Student: The target is a eukaryotic cytochrome b5 heme-binding domain-containing protein. Its site combines helices bearing aromatic and charged side chains with loops, including the N-terminal segment.

The target sequence is: MSDKFQPKTAVQLDPPRDDPITIEELSKYDGEQSDKMYIAIKGTIFDVSHNIKAYGIGKGYHVLVGRDASRALGKSSLKPEDTDLAVSWDYSVLDERQLKVLDDWFTFFSNRYNIVGKVSNIPSTSSAAKN

The starting binder, a nanobody, is: QVQLVESGGGLVQAGGSLRLSCTASGRTSRINVMAWFRQAPGKERDRVSAIILLGGDTWYHDSVKGRFTISRDNAKNTVYLQMNSLKPEDTAVYYCAAKLRPNLDRGQKYDYWGQGTQVTVSS

Predicted complex (target, then binder):
């Protein structure tokens, strides 16, 4: 018997796409400038548009939309210091436990949302090689 | 720290319904999953249902599928367990639990626990 979670209802997912999408272009997919809402995790871009209850304008997790949310998801933090567009992609600050949380979120999103691209222009950092 | 407080337990006749509530307080950003466990006398504690707070994916033990529904009100930091068509074998202490890691895999350790609330289903 498998102890691993499977979604209650099978989700039909499109084949993953790897189209390059810049941070600036990603920020337009915020449910306001576009009808689409995108979230990136570890550079992989997910289409969360259909989950208005979680991500819609005025909802608690809307702050993650239009950006790579790796820092916020790994830290389990919606504070501006972890969600701001300039820093939210940078998960080099996560410790080992927080990286496991981030990987769990990646798996969760991968089982529920279409992958529509990759972030093409993640800024360079002094710790980028350690990831 | 996170505190979990259950309410809604009690005595009910078979075929009846109850709604349990669990409210989280404290550092609630430290939890991503909430669950209901139950323990009958002489039995191990078993997970009854669980929910990932972001997105709302749910899990149910086979013994309660179609009868129990877990739901959440994130604005109130509260999860509910609606228990319908109750049977004497549902008699147990029901515990609210929460954990950081956002998966519903079986056998995972839960980080925070409530005090439990007794549910008794009479014939």
């Amino acid at each position: 018997m498998s102890d691993k979670f499977q979604p209650k209802t099978a989700v039909q997912l499109d084949p993953p796409r790897d189209d390059p999408i810049t941070i600036e272009e990603l920020s337009k997919y915020d449910g306001e400038q576009s009808d689409k809402m995108y979230i990136a995790i570890k550079g992989t871009i997910f289409d969360v548009s259909h989950n208005i209850k979680a991500y819609g304008i005025g909802k608690g997790y809307h702050v993650l939309v239009g950006r790579d949310a790796s820092r916020a998801l790994g830290k389990s933090s919606l504070k501006p210091e972890d969600t701001d567009l300039a820093v939210s992609w940078d998960y080099s600050v996560l410790d080992e436990r927080q990286l496991k949380v981030l990987d769990d979120w990646f798996t969760f999103f991968s089982n529920r949302y279409n992958i529509v691209g990759k972030v093409s222009n993640i800024p360079s950092t002094s710790s980028a090689a350690k990831n | 720290q996170v505190q979990l407080v259950e309410s809604g337990g009690g005595l009910v006749q078979a075929g009846g319904s109850l709604r349990l509530s669990c409210t989280a307080s404290g550092r609630t950003s430290r939890i991503n999953v909430m669950a209901w466990f139950r323990q009958a006398p002489g039995k191990e504690r078993d997970r009854v249902s669980a929910i990932i707070l972001l997105g709302g994916d749910t899990w149910y033990h086979d013994s309660v599928k179609g009868r129990f529904t877990i739901s959440r009100d994130n604005a109130k930091n509260t999860v509910y367990l609606q228990m319908n068509s109750l049977k004497p074998e549902d008699t147990a202490v029901y515990y609210c639990a929460a954990k950081l890691r956002p998966n519903l895999d079986r056998g995972q350790k839960y980080d925070y626990w409530g005090q439990g609330t007794q549910v008794t289903v009479s014939s």

Tutor: Every structure and outcome here is a computed prediction, with no experiment to confirm it. Numbering runs sequentially along each chain and follows no antibody scheme. Each candidate is compared with the baseline, the best design so far.

Student: Binder Asp111, in CDR3, has no steady target contact. Should p.Asp111Thr be considered a gain-of-binding mutation?

Tutor: No, predicted binding falls sharply, and the binder has no reliable placement. Direct contacts don't explain this; perhaps the aspartate supports the loop's shape.

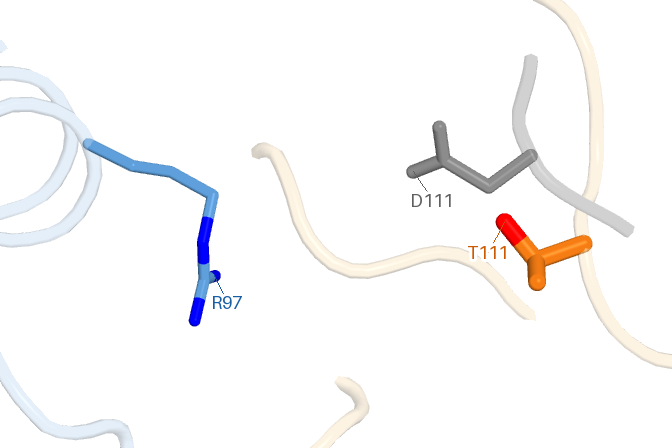
The p.Asp111Thr site with target Arg97, showing the old side chain in gray, the new in orange and the target in blue. These views use one predicted model apiece and draw its polar contacts as dashes; the discussion ignores those that don't recur across predictions.

Student: Binder Leu54, in CDR2, nestles against target Tyr55, Tyr61, Trp105 and Phe109. Does p.Leu54Phe leave binding intact?

Tutor: No, it severely impairs predicted binding. No convincing complex forms, possibly because this aromatic pocket fits a branched leucine but not a larger, rigid ring.

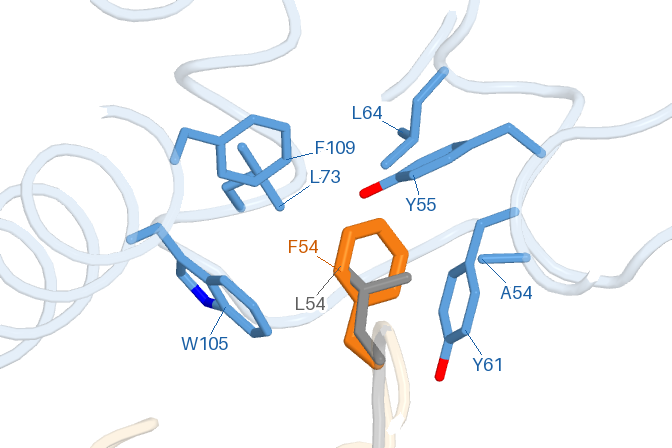
The p.Leu54Phe site with target Tyr55, Tyr61, Trp105 and Phe109.

Student: Binder Asn103, in CDR3, only grazes target Asp104. Does p.Asn103Thr make it bind better?

Tutor: No, it is predicted to bind far worse, with its position uncertain. Threonine branches close to the backbone and may disfavor a turn that asparagine allows.

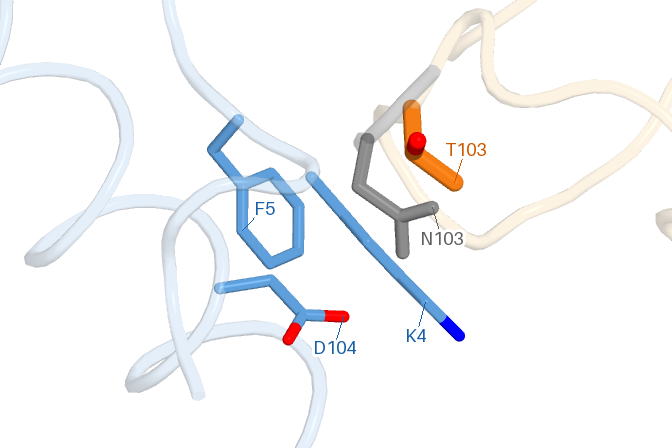
The p.Asn103Thr site with target Lys4, Phe5 and Asp104.

Student: Binder Arg101, in CDR3, lies against target Asp104 and forms a salt bridge with it. Weaker or stronger with p.Arg101Ser?

Tutor: Weaker, in the prediction, and without a dependable pose. Short, neutral serine presumably cannot replace arginine's reach and charge.

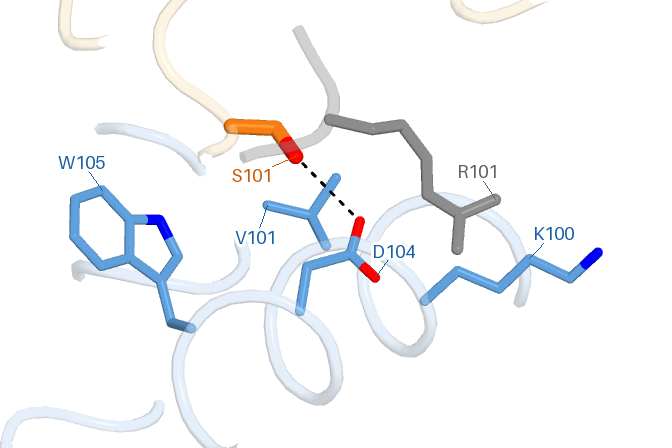
The p.Arg101Ser site with target Lys100, Val101, Asp104 and Trp105.

Student: Binder Leu104, in CDR3, rests on target Phe5. What does p.Leu104Tyr do to affinity?

Tutor: It greatly reduces predicted affinity, leaving no trustworthy contacts. Two rings can stack, but tyrosine may be too bulky or polar for this spot.

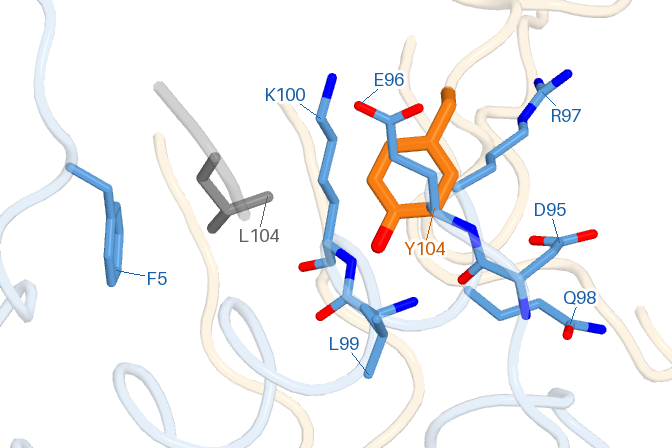
The p.Leu104Tyr candidate laid onto the baseline pose, with target Phe5, Arg97 and Lys100.

Student: Binder Asp105, in CDR3, touches target Asp3 and Lys4 and hydrogen-bonds to the backbone of target Phe5. Is p.Asp105His a gain-of-binding mutation?

Tutor: No, the predicted loss is large, and the docking becomes uncertain. Histidine probably cannot reproduce the compact carboxylate's hold on that backbone.

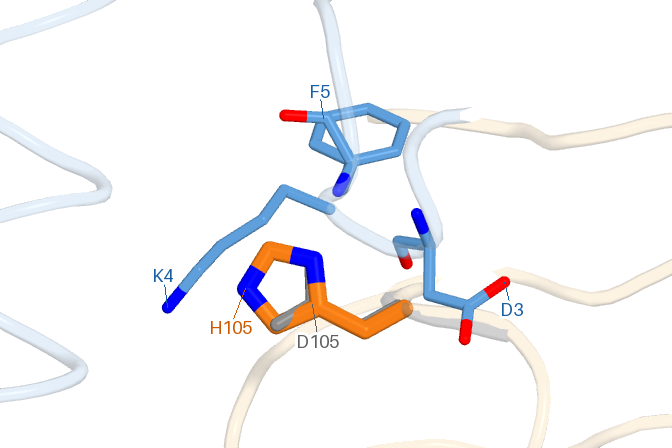
The p.Asp105His candidate laid onto the baseline pose, with target Asp3, Lys4 and Phe5.

Student: Back at binder Leu104, which meets target Phe5, does p.Leu104Ala leave binding intact?

Tutor: No, modelled binding is badly impaired, with no clear arrangement. Alanine likely offers too little hydrophobic surface to cover the ring.

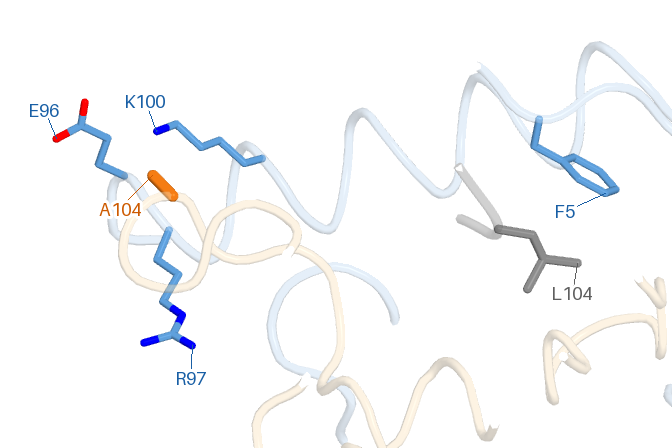
The p.Leu104Ala candidate laid onto the baseline pose, with target Phe5, Glu96, Arg97 and Lys100.

Student: Binder Gly55, in CDR2, brushes target Asn51 and Ala54. Quick question: does p.Gly55Asn improve binding?

Tutor: No, predicted binding is much worse, and the complex is poorly defined. The loop may need glycine's backbone freedom, or lack room for a side chain.

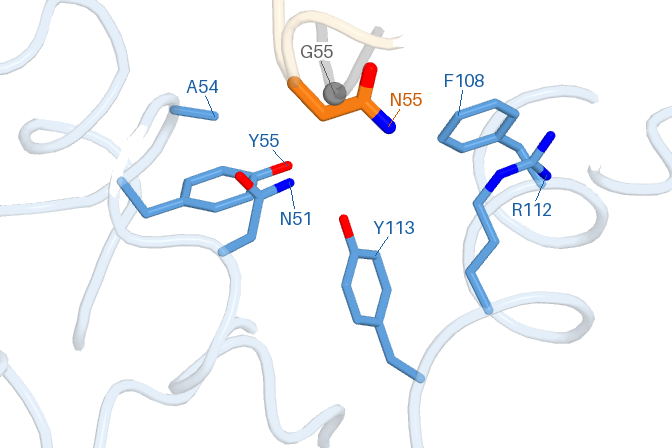
The p.Gly55Asn site with target Asn51, Ala54 and Tyr55.

Student: Binder Pro102, in CDR3, sits against target Val101, Asp104 and Trp105. Weaker or stronger with p.Pro102Asp?

Tutor: Far weaker, as computed, with no credible placement. Proline probably both stiffens the loop and fits this largely nonpolar patch, while aspartate may also repel target Asp104.

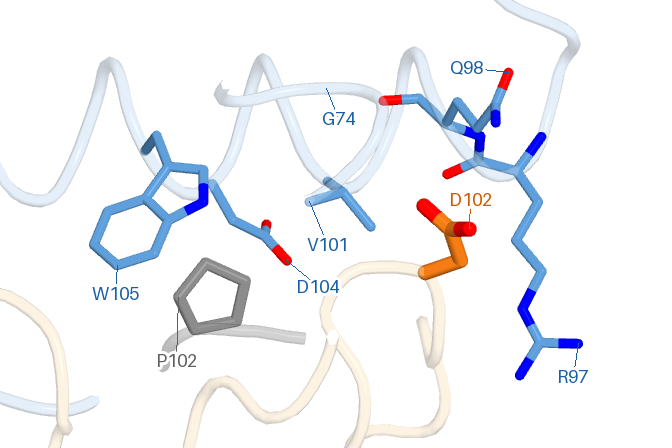
The p.Pro102Asp candidate laid onto the baseline pose, with target Val101, Asp104 and Trp105.

Student: Binder Asp105 holds the target stretch from Asp3 to Phe5. What does p.Asp105Val do to affinity?

Tutor: It reduces expected affinity, though less drastically than histidine. The pose is again unreliable, and valine's side chain cannot make the hydrogen bond, which may account for the loss.

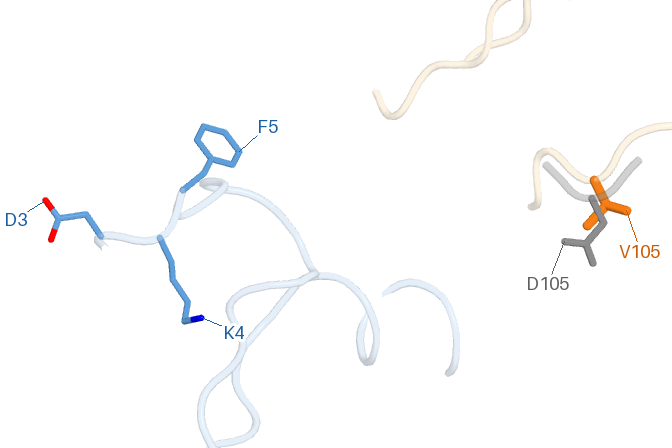
The p.Asp105Val site with target Asp3, Lys4 and Phe5.

Student: Binder Asp57, in CDR2, contacts target Phe108 and Arg112, forming a salt bridge with the latter. Should p.Asp57Ile count as a gain of binding?

Tutor: No, it loses heavily in predicted binding, and no firm pose emerges. Extra hydrophobic surface apparently cannot make up for the charge pair.

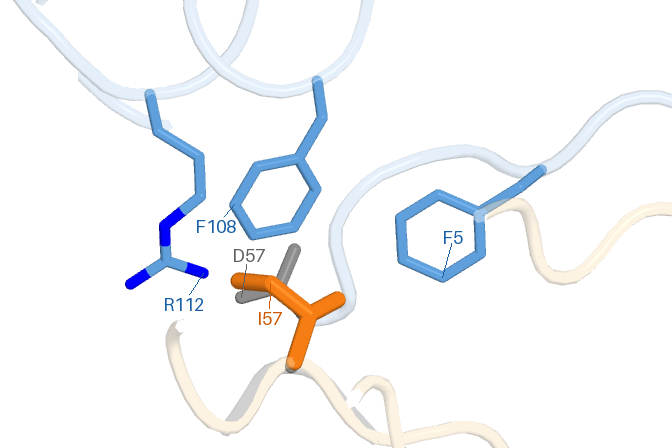
The p.Asp57Ile candidate laid onto the baseline pose, with target Phe5, Phe108 and Arg112.

Student: Does p.Leu104Val, which shortens the binder side chain lying on target Phe5, leave binding intact?

Tutor: No, computed binding drops steeply, and the contacts are uncertain. With tyrosine and alanine also losing, this baseline seems to need leucine's particular length and shape.

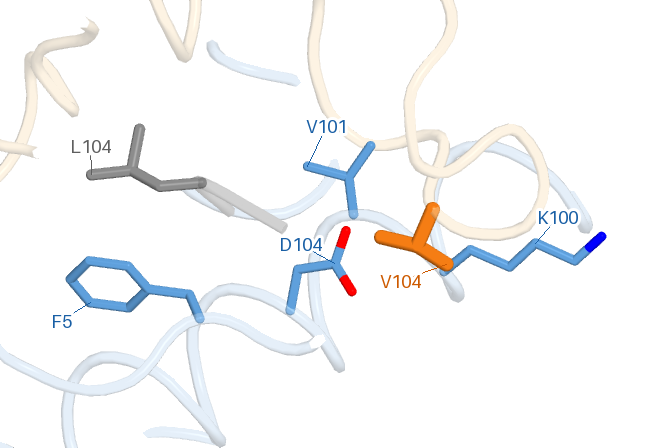
The p.Leu104Val candidate laid onto the baseline pose, with target Phe5, Lys100, Val101 and Asp104.

Student: Binder Asp57 pairs with target Arg112 beside target Phe108. Does p.Asp57Gln make it bind better?

Tutor: No, it is predicted to bind worse, without a settled pose. Glutamine costs less than isoleucine, suggesting that polarity helps but negative charge is preferred. The starting design remains the baseline.

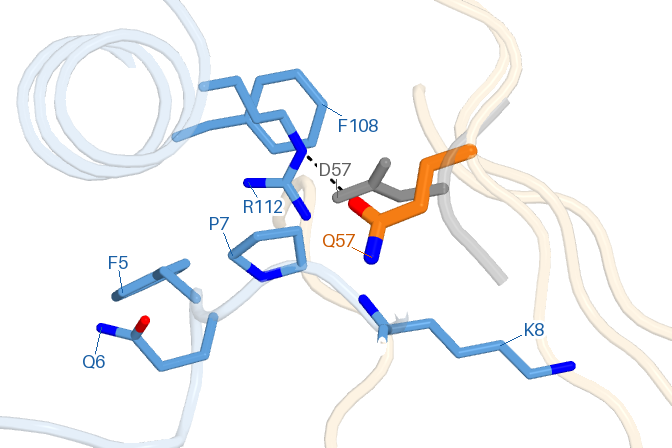
The p.Asp57Gln site with target Phe5, Lys8, Phe108 and Arg112.

Student: Binder Gly56, in CDR2, makes no consistent target contact. Weaker or stronger with p.Gly56Asp?

Tutor: Much stronger in the prediction, so this becomes the baseline. The new aspartate only skims target Lys53. Elsewhere, binder Asn103 gains a hydrogen bond to target Asp104, while binder Leu54 loses target Phe109 and binder Leu100 loses target Val101. Charge attraction or a steadier loop may contribute, but so light a contact hardly explains the gain.

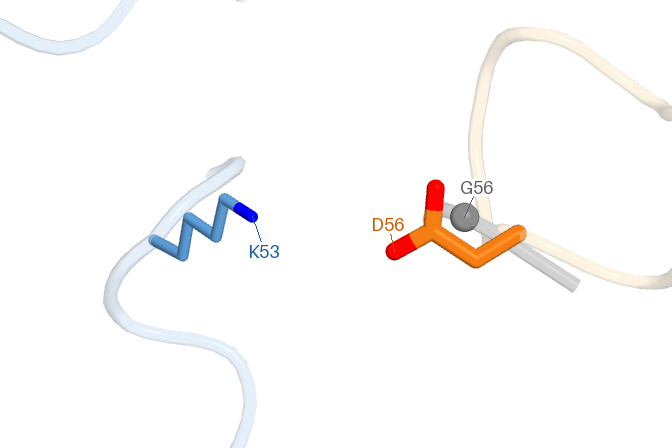
The p.Gly56Asp site with target Lys53.

Student: Binder Ile52, in CDR2, leans on target Trp105 and Phe108. What does p.Ile52Leu do to affinity?

Tutor: It raises predicted affinity and joins p.Gly56Asp in the baseline. Leucine keeps both contacts and adds target Phe5. That ring now meets binder Val33 and Ala50 and leaves binder Trp59. Binder Thr58 gains a backbone-to-backbone hydrogen bond with target Gln6, while binder Asp57 loses target Phe108. The shifted branch point may let the target's N-terminal segment settle more snugly.

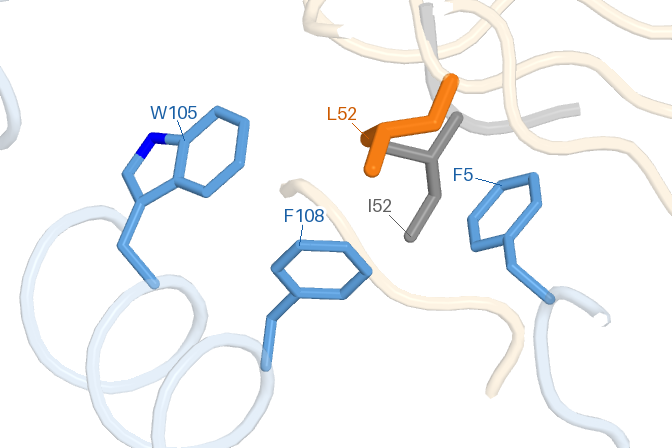
The p.Ile52Leu site with target Phe5, Trp105 and Phe108.

Student: Binder Ala50, in CDR2, now touches target Phe5. Should p.Ala50Leu be considered a gain-of-binding mutation?

Tutor: No, it loses a great deal of predicted binding. Leucine still touches target Phe5, and the backbone of binder Leu53 gains a hydrogen bond to target Tyr61. However, binder Arg30, Val33 and Thr58 lose their respective contacts with target Ser76, Phe5 and Gln6. The added bulk probably nudges the N-terminal segment out of place.

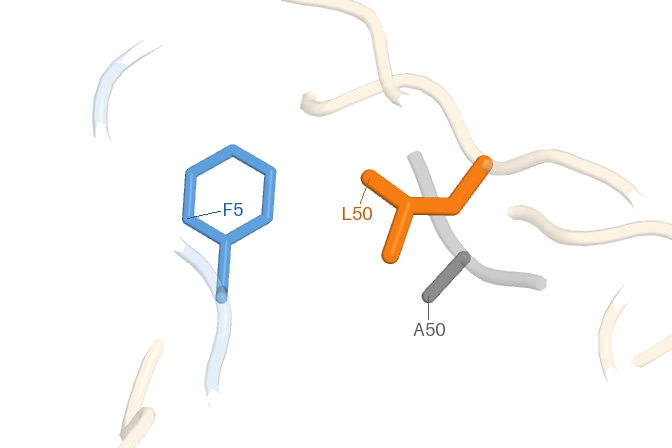
The p.Ala50Leu site with target Phe5.

Student: Binder Pro102 still lies against target Val101, Asp104 and Trp105. Does p.Pro102Gln leave binding intact?

Tutor: No, predicted binding suffers greatly, and the binder cannot be placed reliably. Since neutral glutamine loses as aspartate does, the missing proline ring is a likelier cause than charge alone.

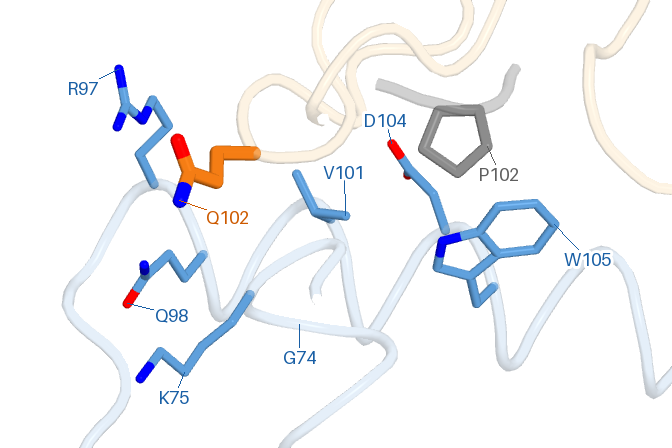
The p.Pro102Gln candidate laid onto the baseline pose, with target Val101, Asp104 and Trp105.

Student: Binder Asn32, in CDR1, hydrogen-bonds to target Ser76 and touches target Trp105. Does p.Asn32His make it bind better?

Tutor: No, modelled binding is worse, although histidine keeps both interactions. Binder Trp59 regains target Phe5, and binder Asp105 regains target Lys4 and its bond to the target Phe5 backbone. Meanwhile, binder Val33 and Ala50 lose that ring, and binder framework Arg47 loses a salt bridge with target Asp3. The larger side chain may shift the interface toward a less favorable hold on the N-terminal segment.

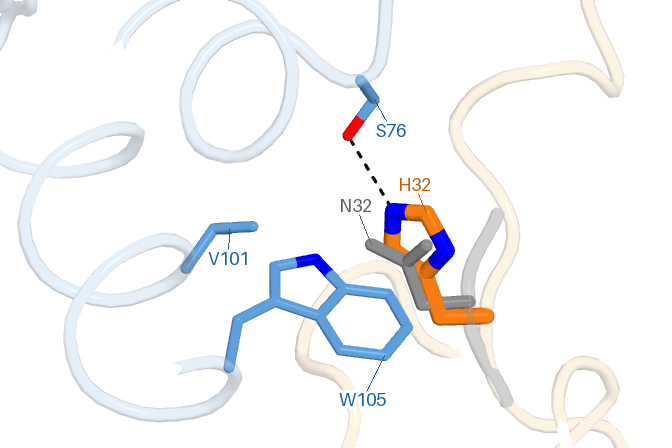
The p.Asn32His site with target Ser76, Val101 and Trp105.

Student: Which design is best overall?

Tutor: The one carrying p.Gly56Asp and p.Ile52Leu. It is predicted to bind far better than the start, with a confidently modelled interface.

Its sequence is: QVQLVESGGGLVQAGGSLRLSCTASGRTSRINVMAWFRQAPGKERDRVSAILLLGDDTWYHDSVKGRFTISRDNAKNTVYLQMNSLKPEDTAVYYCAAKLRPNLDRGQKYDYWGQGTQVTVSS

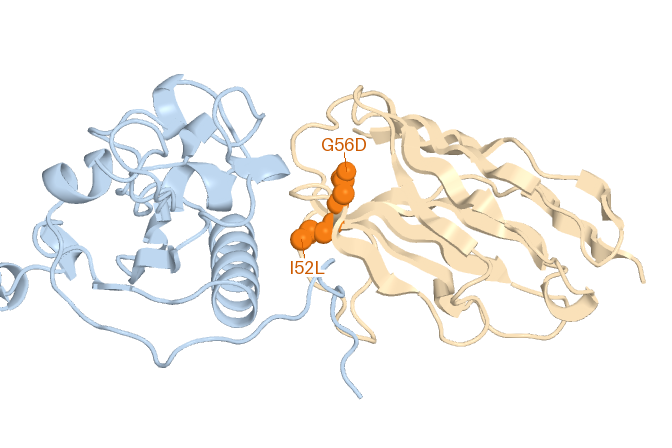
The whole final complex, with the target pale blue, the binder pale orange and the side chains from p.Ile52Leu and p.Gly56Asp as orange spheres.

Student: What does this target want from a binder?

Tutor: The predictions favor closely fitted aliphatic side chains against its aromatic rings. Binder Leu52 spans target Phe5, Trp105 and Phe108, and binder Leu54 meets target Tyr55, Tyr61 and Trp105. Binder Pro102 covers target Val101 and Trp105, while binder Val33, Leu104 and a small Ala50 surround target Phe5.

Around that core, they favor complementary charges and hydrogen bonds: binder Asp57 with target Arg112, binder Arg101 and Asn103 with target Asp104, binder Arg47 and Arg106 with target Asp3, and binder Asn32 with target Ser76. They also favor aspartate at binder position 56, whose backbone hydrogen-bonds to target Lys8 in the final model.

On the binder, they argue against adding bulk at positions 32, 50 and 54, resizing Leu104, removing the charge at 57 or 101, and replacing Pro102. They also favor keeping binder Gly55, Asn103, Asp105 and Asp111, since even a residue with little direct contact can be costly to change.